A tryptophan on a β-strand marks the binding site on this target, a DDE-type integrase/transposase/recombinase from Lactobacillaceae. Tyrosines, a proline and a histidine accompany it on the strands, and a neighbouring helix presents a phenylalanine among charged side chains.

The target sequence, which may be a single domain of the protein: MHNDYKQRFNLVNKDWHSAWCADITYIPLTNHKWVYLASVYNPNNHQVVAHRVGNEMTAELVTKTMQAAVKNTDKPVFLHSDMGSQYISDQFEKLLTKLNIKHSYSLKGHPYDNTYIENFHSMLKREIVFQTKFETIEEVTVSIDWHVR

The starting design, an 80-residue minibinder: MNVEELRKALERLKEMIDRYLNGDGDDEDRDEEYDEMEEMMLRLRDEAEPLAPKGLSDEVFDLLLEVADEFRKLLKKRRR

All structures and binding outcomes here are computed, and none has been measured.

The binder meets the target with its second helix, which carries Glu38, Arg45, Asp46 and Glu49, and its third, which carries Phe61, Leu64, Leu65 and Phe71. Together these helices reach from the target's Trp34 to its Phe130. Each step mutates the parent sequence, meaning the best design so far, and is judged against it.

Step 1 puts aspartate in place of Glu38 and methionine in place of Phe71, and predicted affinity is lower. The shorter acid keeps the salt bridge to target Arg126 but no longer reaches target Phe130, while the methionine finds no steady contact. Both mutations take packing away from the same ring, which probably explains the loss.

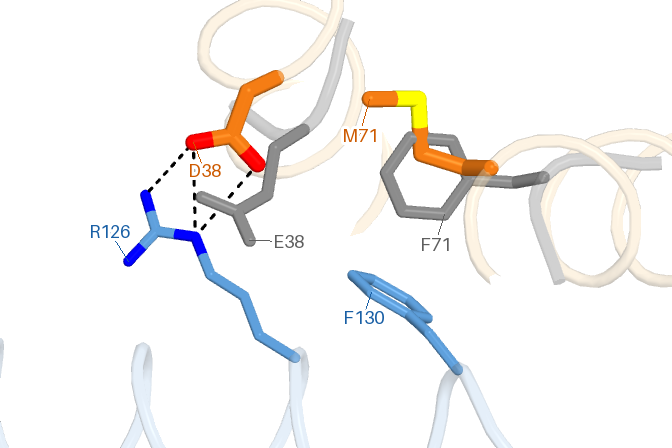
Aspartate in place of Glu38 and methionine in place of Phe71, with old side chains gray, new ones orange, and target Arg126 and Phe130 blue. These views use one predicted model apiece and draw its polar contacts as dashes; the discussion ignores those that don't recur across predictions.

With methionine in place of Leu42 and leucine in place of Ala48, step 2 weakens the modelled interaction. On the second helix, position 42 moves from target Lys125 to Ser122, and position 48 from target Trp34 to Tyr26. The whole binder shifts, breaking its Asp46 salt bridge and bringing its Glu49 near the like charge of target Asp82. The new side chains may not fit the original arrangement.

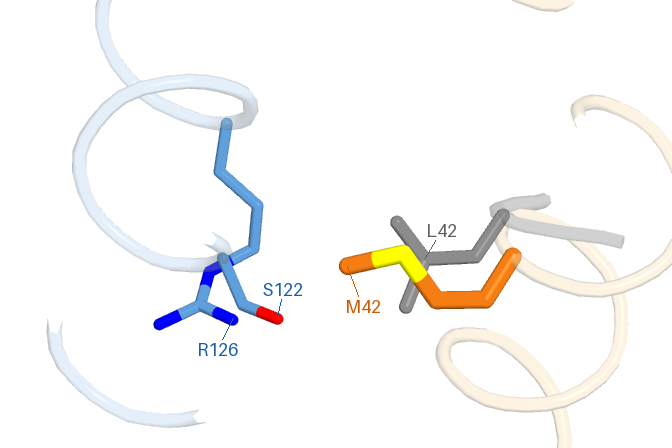
Methionine in place of Leu42 near target Ser122 and Arg126, with the old binder laid onto the new pose.

Step 3 tries valine in place of Arg45 and isoleucine in place of Glu49, with a negative predicted effect. Arg45 lies against target Pro28 and Val129, whereas valine touches Phe130. Isoleucine retains the glutamate's contact with target Tyr26 but loses Trp34 and the hydrogen bond to Tyr36. Short, branched hydrocarbons seem to lack the reach and polarity of the pair they replace.

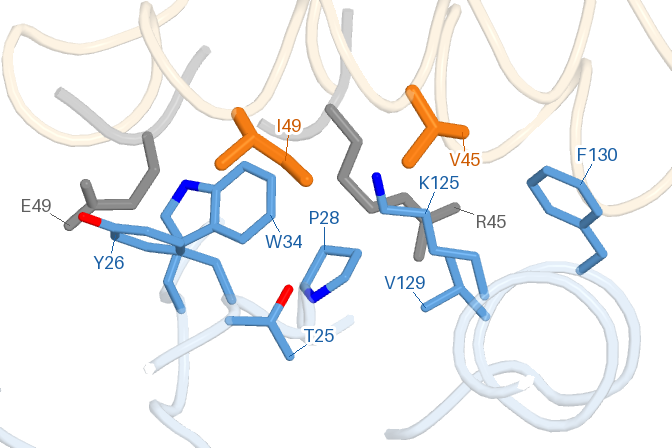
Valine in place of Arg45 and isoleucine in place of Glu49, among target Tyr26, Pro28, Trp34, Val129 and Phe130.

Asparagine in place of Asp46 and leucine in place of Phe61 make the design of step 4 far less likely to bind, by the model. In the parent, Asp46 pairs with target Lys125, and Phe61 rests against target Pro28, His32 and Trp34. The variant cannot be placed reliably, so the lost charge, the lost ring or both could be responsible.

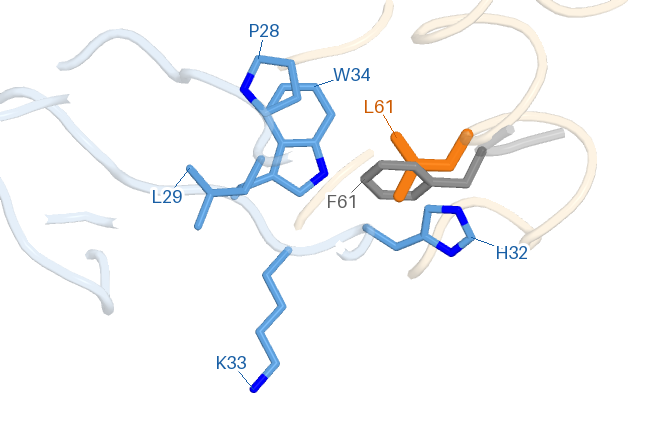
Leucine in place of Phe61, with target Pro28, His32 and Trp34.

In step 5, valine in place of Leu64 and tryptophan in place of Phe71 lower predicted affinity. Leucine reaches target Trp34, but the shorter valine only grazes Pro28. The new tryptophan still meets target Phe130, although binder Glu38 and Leu75 lose contact with that ring, perhaps crowded out by their larger neighbour.

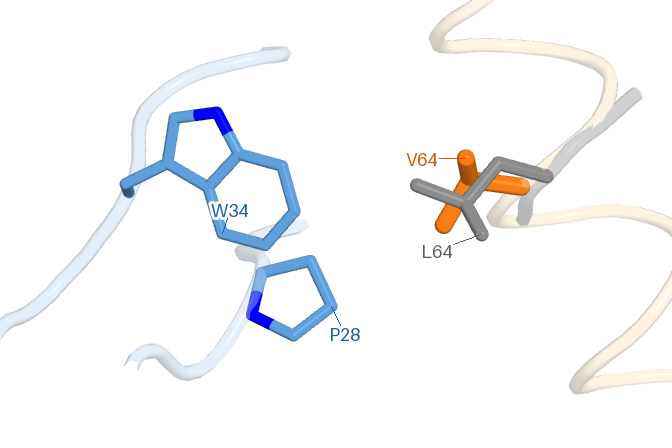
Valine in place of Leu64, beside target Pro28 and Trp34.

Step 6 puts isoleucine in place of both Glu49 and Leu65, and the predicted effect is strongly negative. No dependable pose emerges. Isoleucine cannot supply the hydrogen bond to target Tyr36, and its branching may disturb the fit that Leu65 has against target Pro28, Leu29 and Thr30. Step 3 includes the same mutation at position 49 with a smaller loss, so the accompanying mutation appears to matter.

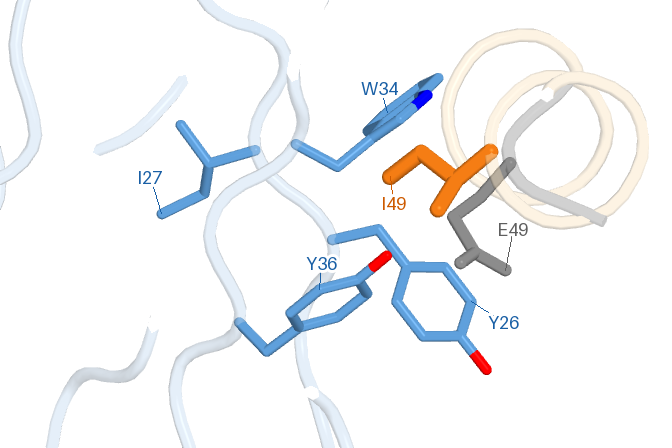
Isoleucine in place of Glu49, laid onto the parent's pose beside target Tyr26, Trp34 and Tyr36.

Step 7 puts glutamine in place of Arg45 and tyrosine in place of Phe61, and predicted affinity is higher. Glutamine stays against target Pro28, exchanges Val129 for Trp34 and forms a hydrogen bond to the backbone of Tyr26. Tyrosine keeps a ring against target His32 and Trp34 while bonding to the backbone of Leu29 and Lys33. Elsewhere, binder Asp69 pairs with target Lys133, and binder Arg72 bonds to the backbone of target Gln131.

Exposed strands often have backbone groups free to bond, and an amide or hydroxyl that satisfies them while preserving packing is a plausible source of the gain. Their effects cannot be separated here, and both mutations pass into the parent sequence.

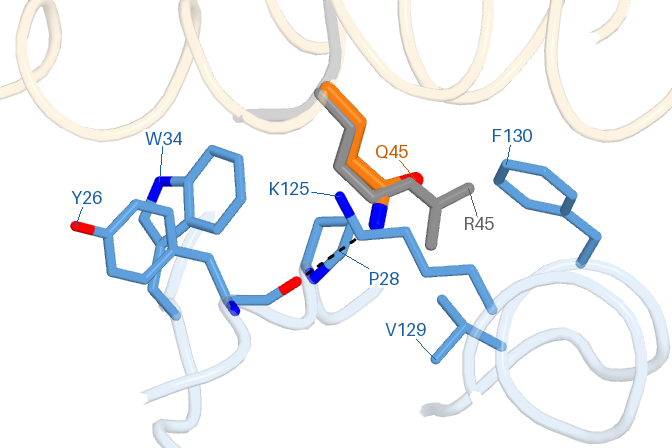
Glutamine in place of Arg45, with target Tyr26, Pro28, Trp34 and Val129.

With glycine in place of Arg72 and glutamine in place of Arg80, step 8 strengthens the modelled interaction. Arg72, on the third helix, lies along target Gln131, Thr132 and Lys133, whereas glycine merely brushes Phe130 and Gln131. Position 80, at the chain's end, has no steady contact before or after. These local changes do not explain the gain, though binder Tyr61 and Leu65 now meet target Pro28, suggesting that the helix seats better. Both mutations are kept.

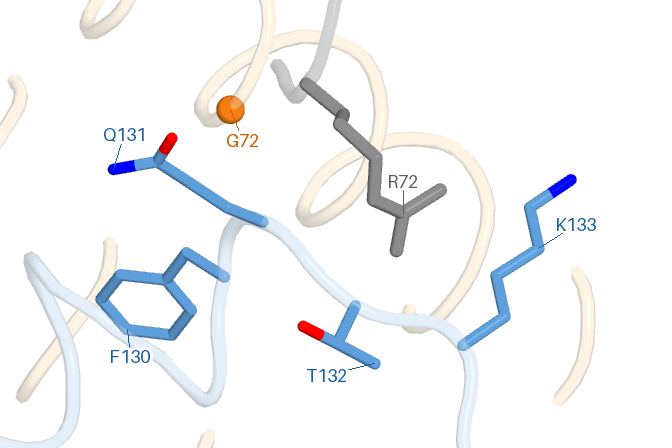
Glycine in place of Arg72, opposite target Phe130, Gln131, Thr132 and Lys133.

Step 9 introduces aspartate in place of Glu49 and asparagine in place of Asp62, and predicted affinity is much lower. Aspartate still touches target Tyr26 and Trp34 and bonds to Tyr36, and asparagine preserves the bond to target His32. What disappears is the packing of position 49 against target Tyr36, and of binder Asp46 against target Tyr26. Such modest changes hardly account for so large a drop, although shorter reach at 49 or lost charge at 62 may contribute.

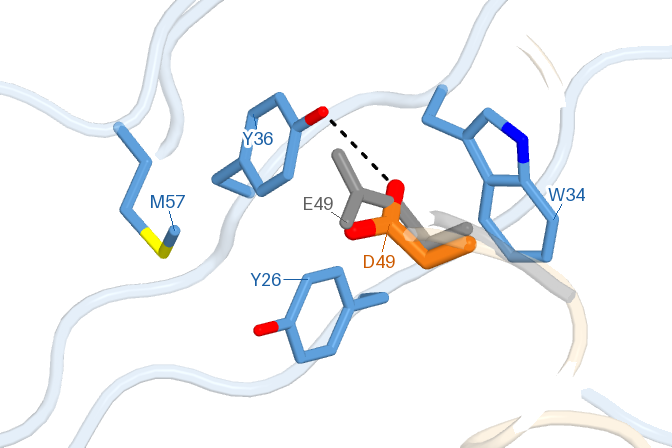
Aspartate in place of Glu49, with target Tyr26, Trp34, Tyr36 and Met57.

Lysine in place of Glu38 and arginine in place of Glu49 have a strongly negative predicted effect in step 10. The model finds no trustworthy arrangement for the complex. Judging from the parent, lysine would face target Arg126 with a like charge, and arginine would bring extra bulk and different hydrogen bonding to target Tyr36.

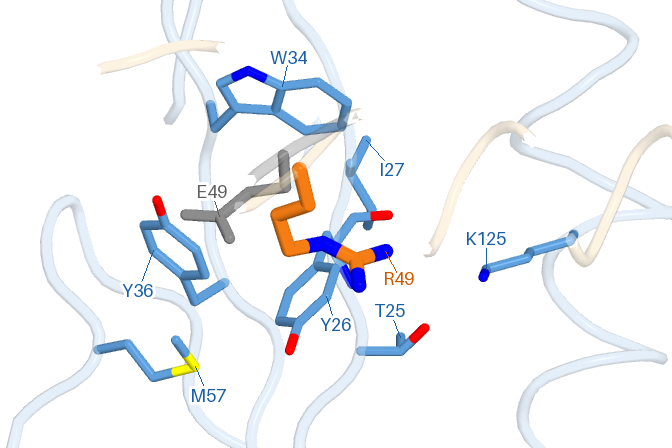
Arginine in place of Glu49, laid onto the parent's pose near target Tyr26, Trp34, Tyr36 and Lys125.

Step 11 combines aspartate in place of Gln45, threonine in place of Asp69 and lysine in place of Arg79, and the modelled interaction gets much weaker. The new aspartate gives up the backbone bond to target Tyr26 and pairs with target Lys125, which binder Asp46 releases. The salt bridge is thus only transferred, and probably adds little. Threonine stays against target Lys133, while lysine loses the arginine's salt bridge to target Glu127.

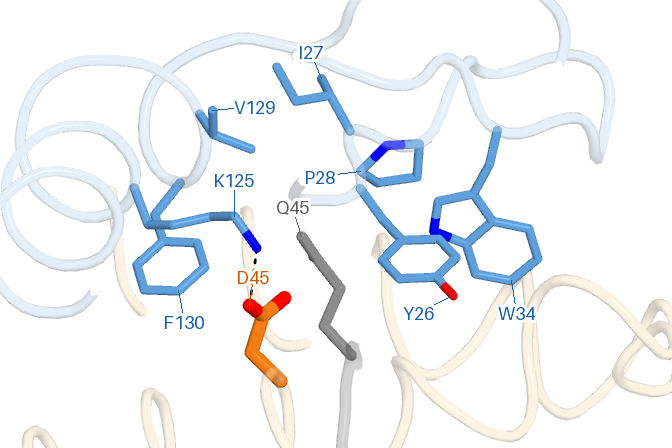
Aspartate in place of Gln45, among target Tyr26, Pro28, Trp34, Lys125 and Phe130.

In step 12, glutamine in place of both Asp46 and Lys76 leaves predicted affinity about the same. Gln46 replaces the salt bridge with hydrogen bonds to target Thr25 and Lys125, and Gln76 bonds to target Gln131 where lysine simply rested on it. Binder Gln45, however, loses its backbone bond. The gains and losses seem to cancel, and the parent sequence is retained.

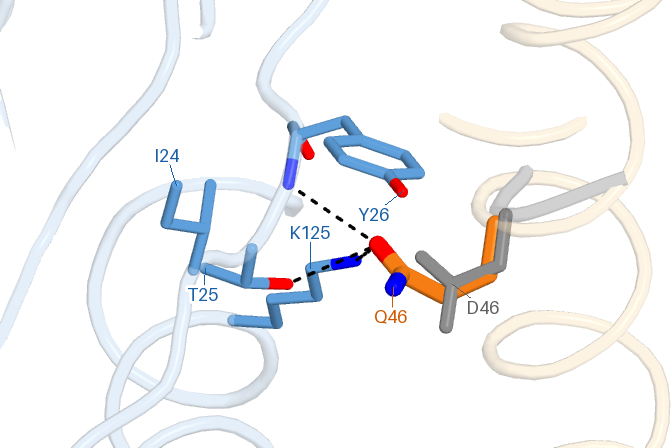
Glutamine in place of Asp46, beside target Thr25, Tyr26 and Lys125.

With tyrosine in place of Glu49, leucine in place of Asp62 and asparagine in place of Lys76, the design of step 13 is far less likely to bind, by the model. Its pose is too uncertain for contacts to be read. Tyrosine may be too bulky for the space beside target Tyr26, Trp34 and Tyr36, leucine cannot hydrogen-bond to target His32, and asparagine may fall short of target Gln131.

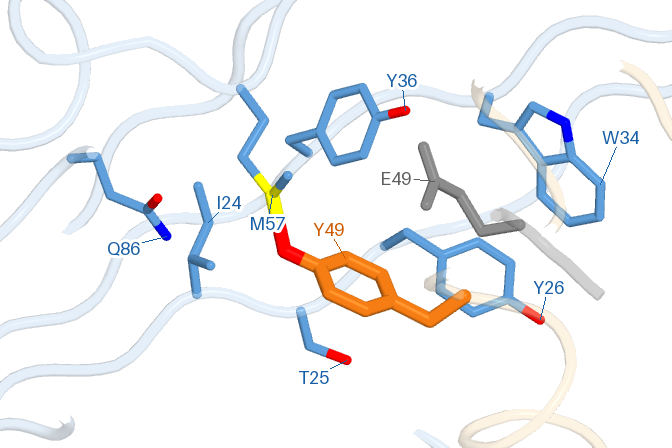
Tyrosine in place of Glu49, with target Tyr26, Trp34, Tyr36 and Met57.

Step 14 puts aspartate in place of Glu49, tyrosine in place of Asp62 and lysine in place of Asp69, and predicted affinity falls sharply. Again no reliable pose is found. Possible causes are the shortened acid near target Tyr36, a large ring beside target His32 and a positive charge next to target Lys133. As in step 9, position 62 changes too, so the cost of aspartate at 49 is not isolated.

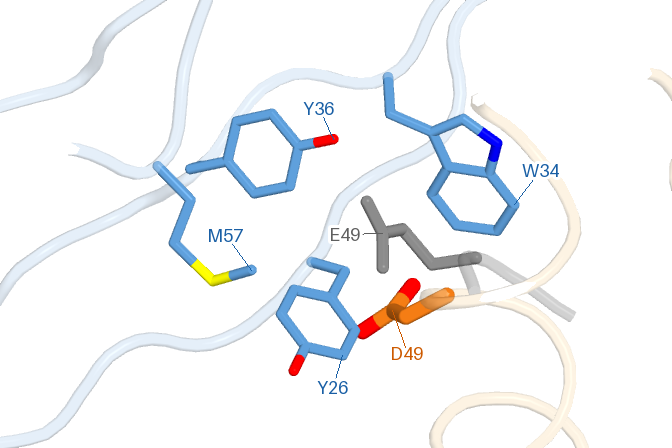
Aspartate in place of Glu49, laid onto the parent's pose beside target Tyr26, Trp34 and Tyr36.

Serine in place of Ala52 and methionine in place of Ala68 have a positive predicted effect in step 15. The alanines scarcely reach the target, lying near its Trp34 and Phe130 respectively. Serine now hydrogen-bonds to that tryptophan, and methionine spans target Pro28 and Phe130, linking the strand and helix parts of the site. Binder Gln45 also gains a bond to target Lys125. Both alanines appear to have left useful space empty, and both mutations join the parent sequence.

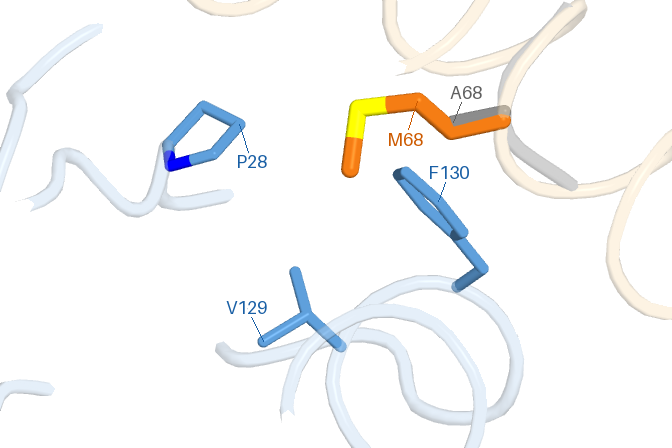
Methionine in place of Ala68, with target Pro28, Val129 and Phe130.

Step 16 tries leucine in place of both Glu49 and Phe71, with phenylalanine in place of Arg79, and the modelled interaction gets far weaker. Leu49 touches only target Tyr26, losing Trp34 and the bond to Tyr36. Leu71 still meets target Phe130, but Phe79 forfeits the salt bridge to target Glu127 and finds no steady partner. Hydrophobic side chains seem a poor exchange for these polar contacts.

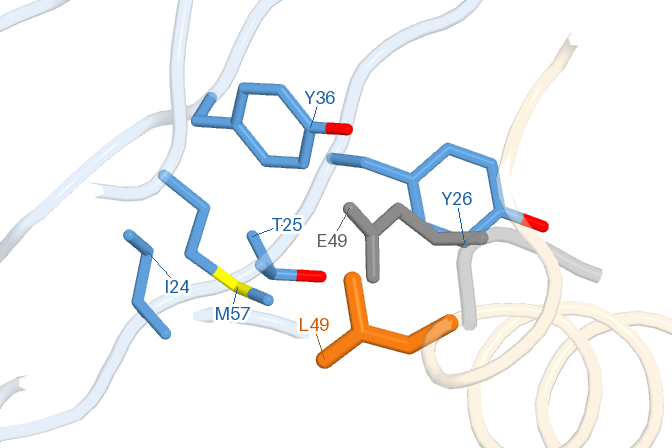
Leucine in place of Glu49 near target Tyr26 and Tyr36, with the old binder laid onto the new pose.

Step 17 puts aspartate in place of Glu38 and tyrosine in place of both Asp69 and Leu75, and predicted affinity is higher. Asp38 keeps the salt bridge to target Arg126, and Tyr69 stays against target Lys133. Tyr75 leaves target Phe130 and Gln131 to lie along Arg126 and Glu127, hydrogen-bonding to the latter. Binder Met68 also reaches target Val129, and the backbone of binder Gly72 bonds to target Gln131.

Tyrosine plausibly suits this charged surface because its ring can cover the aliphatic parts of long side chains while its hydroxyl meets their polar ends. All three mutations are carried forward. Aspartate at 38 also appears in the unfavorable step 1, so it may simply be tolerated here.

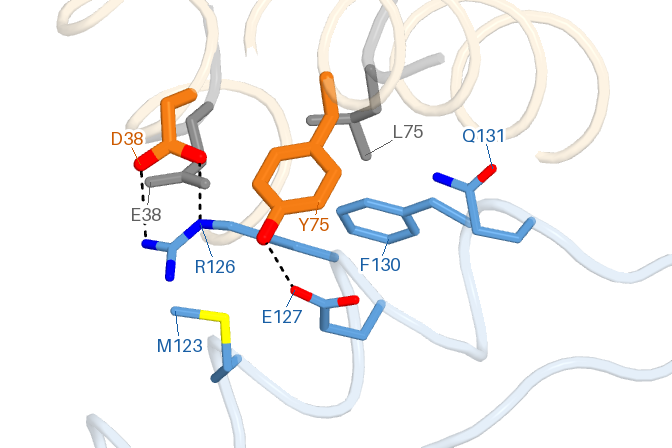
Tyrosine in place of Leu75 and aspartate in place of Glu38, with target Arg126, Glu127, Phe130 and Gln131.

With methionine in place of Leu64 and leucine in place of Tyr69, the predicted effect of step 18 is roughly neutral. Methionine keeps target Trp34 and adds Pro28, while leucine touches target Gln131 and Thr132 as well as Lys133. The broader contact brings no evident advantage, and neither mutation is kept.

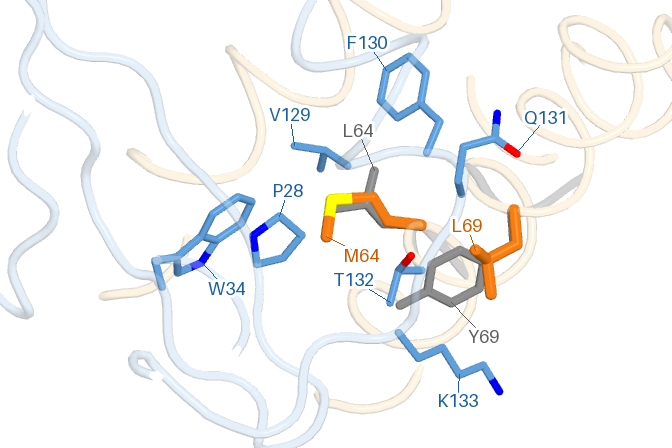
Leucine in place of Tyr69 and methionine in place of Leu64, with target Pro28, Trp34, Gln131, Thr132 and Lys133.

The best design overall is that of step 17, which also carries the mutations of steps 7, 8 and 15. The model places it confidently and rates it far more likely to bind than the starting design.

Its sequence: MNVEELRKALERLKEMIDRYLNGDGDDEDRDEEYDEMDEMMLRLQDEAEPLSPKGLSDEVYDLLLEVMYEFGKLYKKRRQ

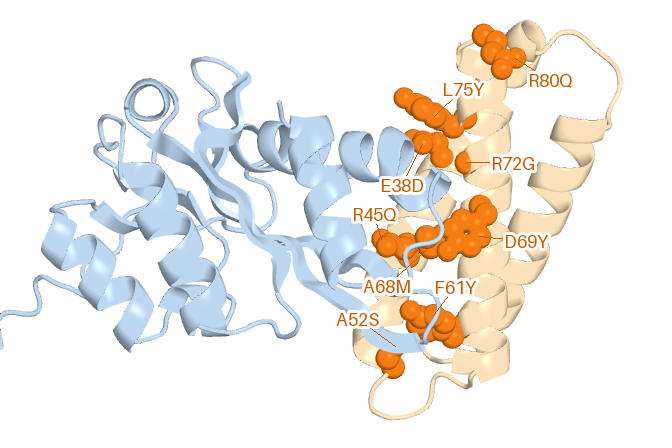
The final complex, with the target pale blue, the binder pale orange and side chains that differ from the start as orange spheres.

Against the target's strands, the predictions favor packing combined with well-placed hydrogen bonds. On the binder, this means glutamate at 49 for target Tyr26, Trp34 and Tyr36, glutamine at 45 and tyrosine at 61 for the strand backbone, and serine at 52 and a long hydrophobic side chain at 64 for target Trp34. Methionine at 68 and phenylalanine at 71 cover target Phe130, with glycine alongside at 72. Against the target's helix, the favored partners are an acid at 38 for Arg126, aspartate or perhaps glutamine at 46 for Lys125, and tyrosine at 75 with arginine at 79 for Glu127.

Because the mutations come in groups, each preference is an inference. The most consistent is to keep binder Glu49, since every variant that replaces it has lower predicted affinity, usually much lower. The predictions also discourage reversing the binder's interface charges, removing the ring at 61 or 71, shortening 64, enlarging 48 and trading polar contacts for hydrophobic bulk.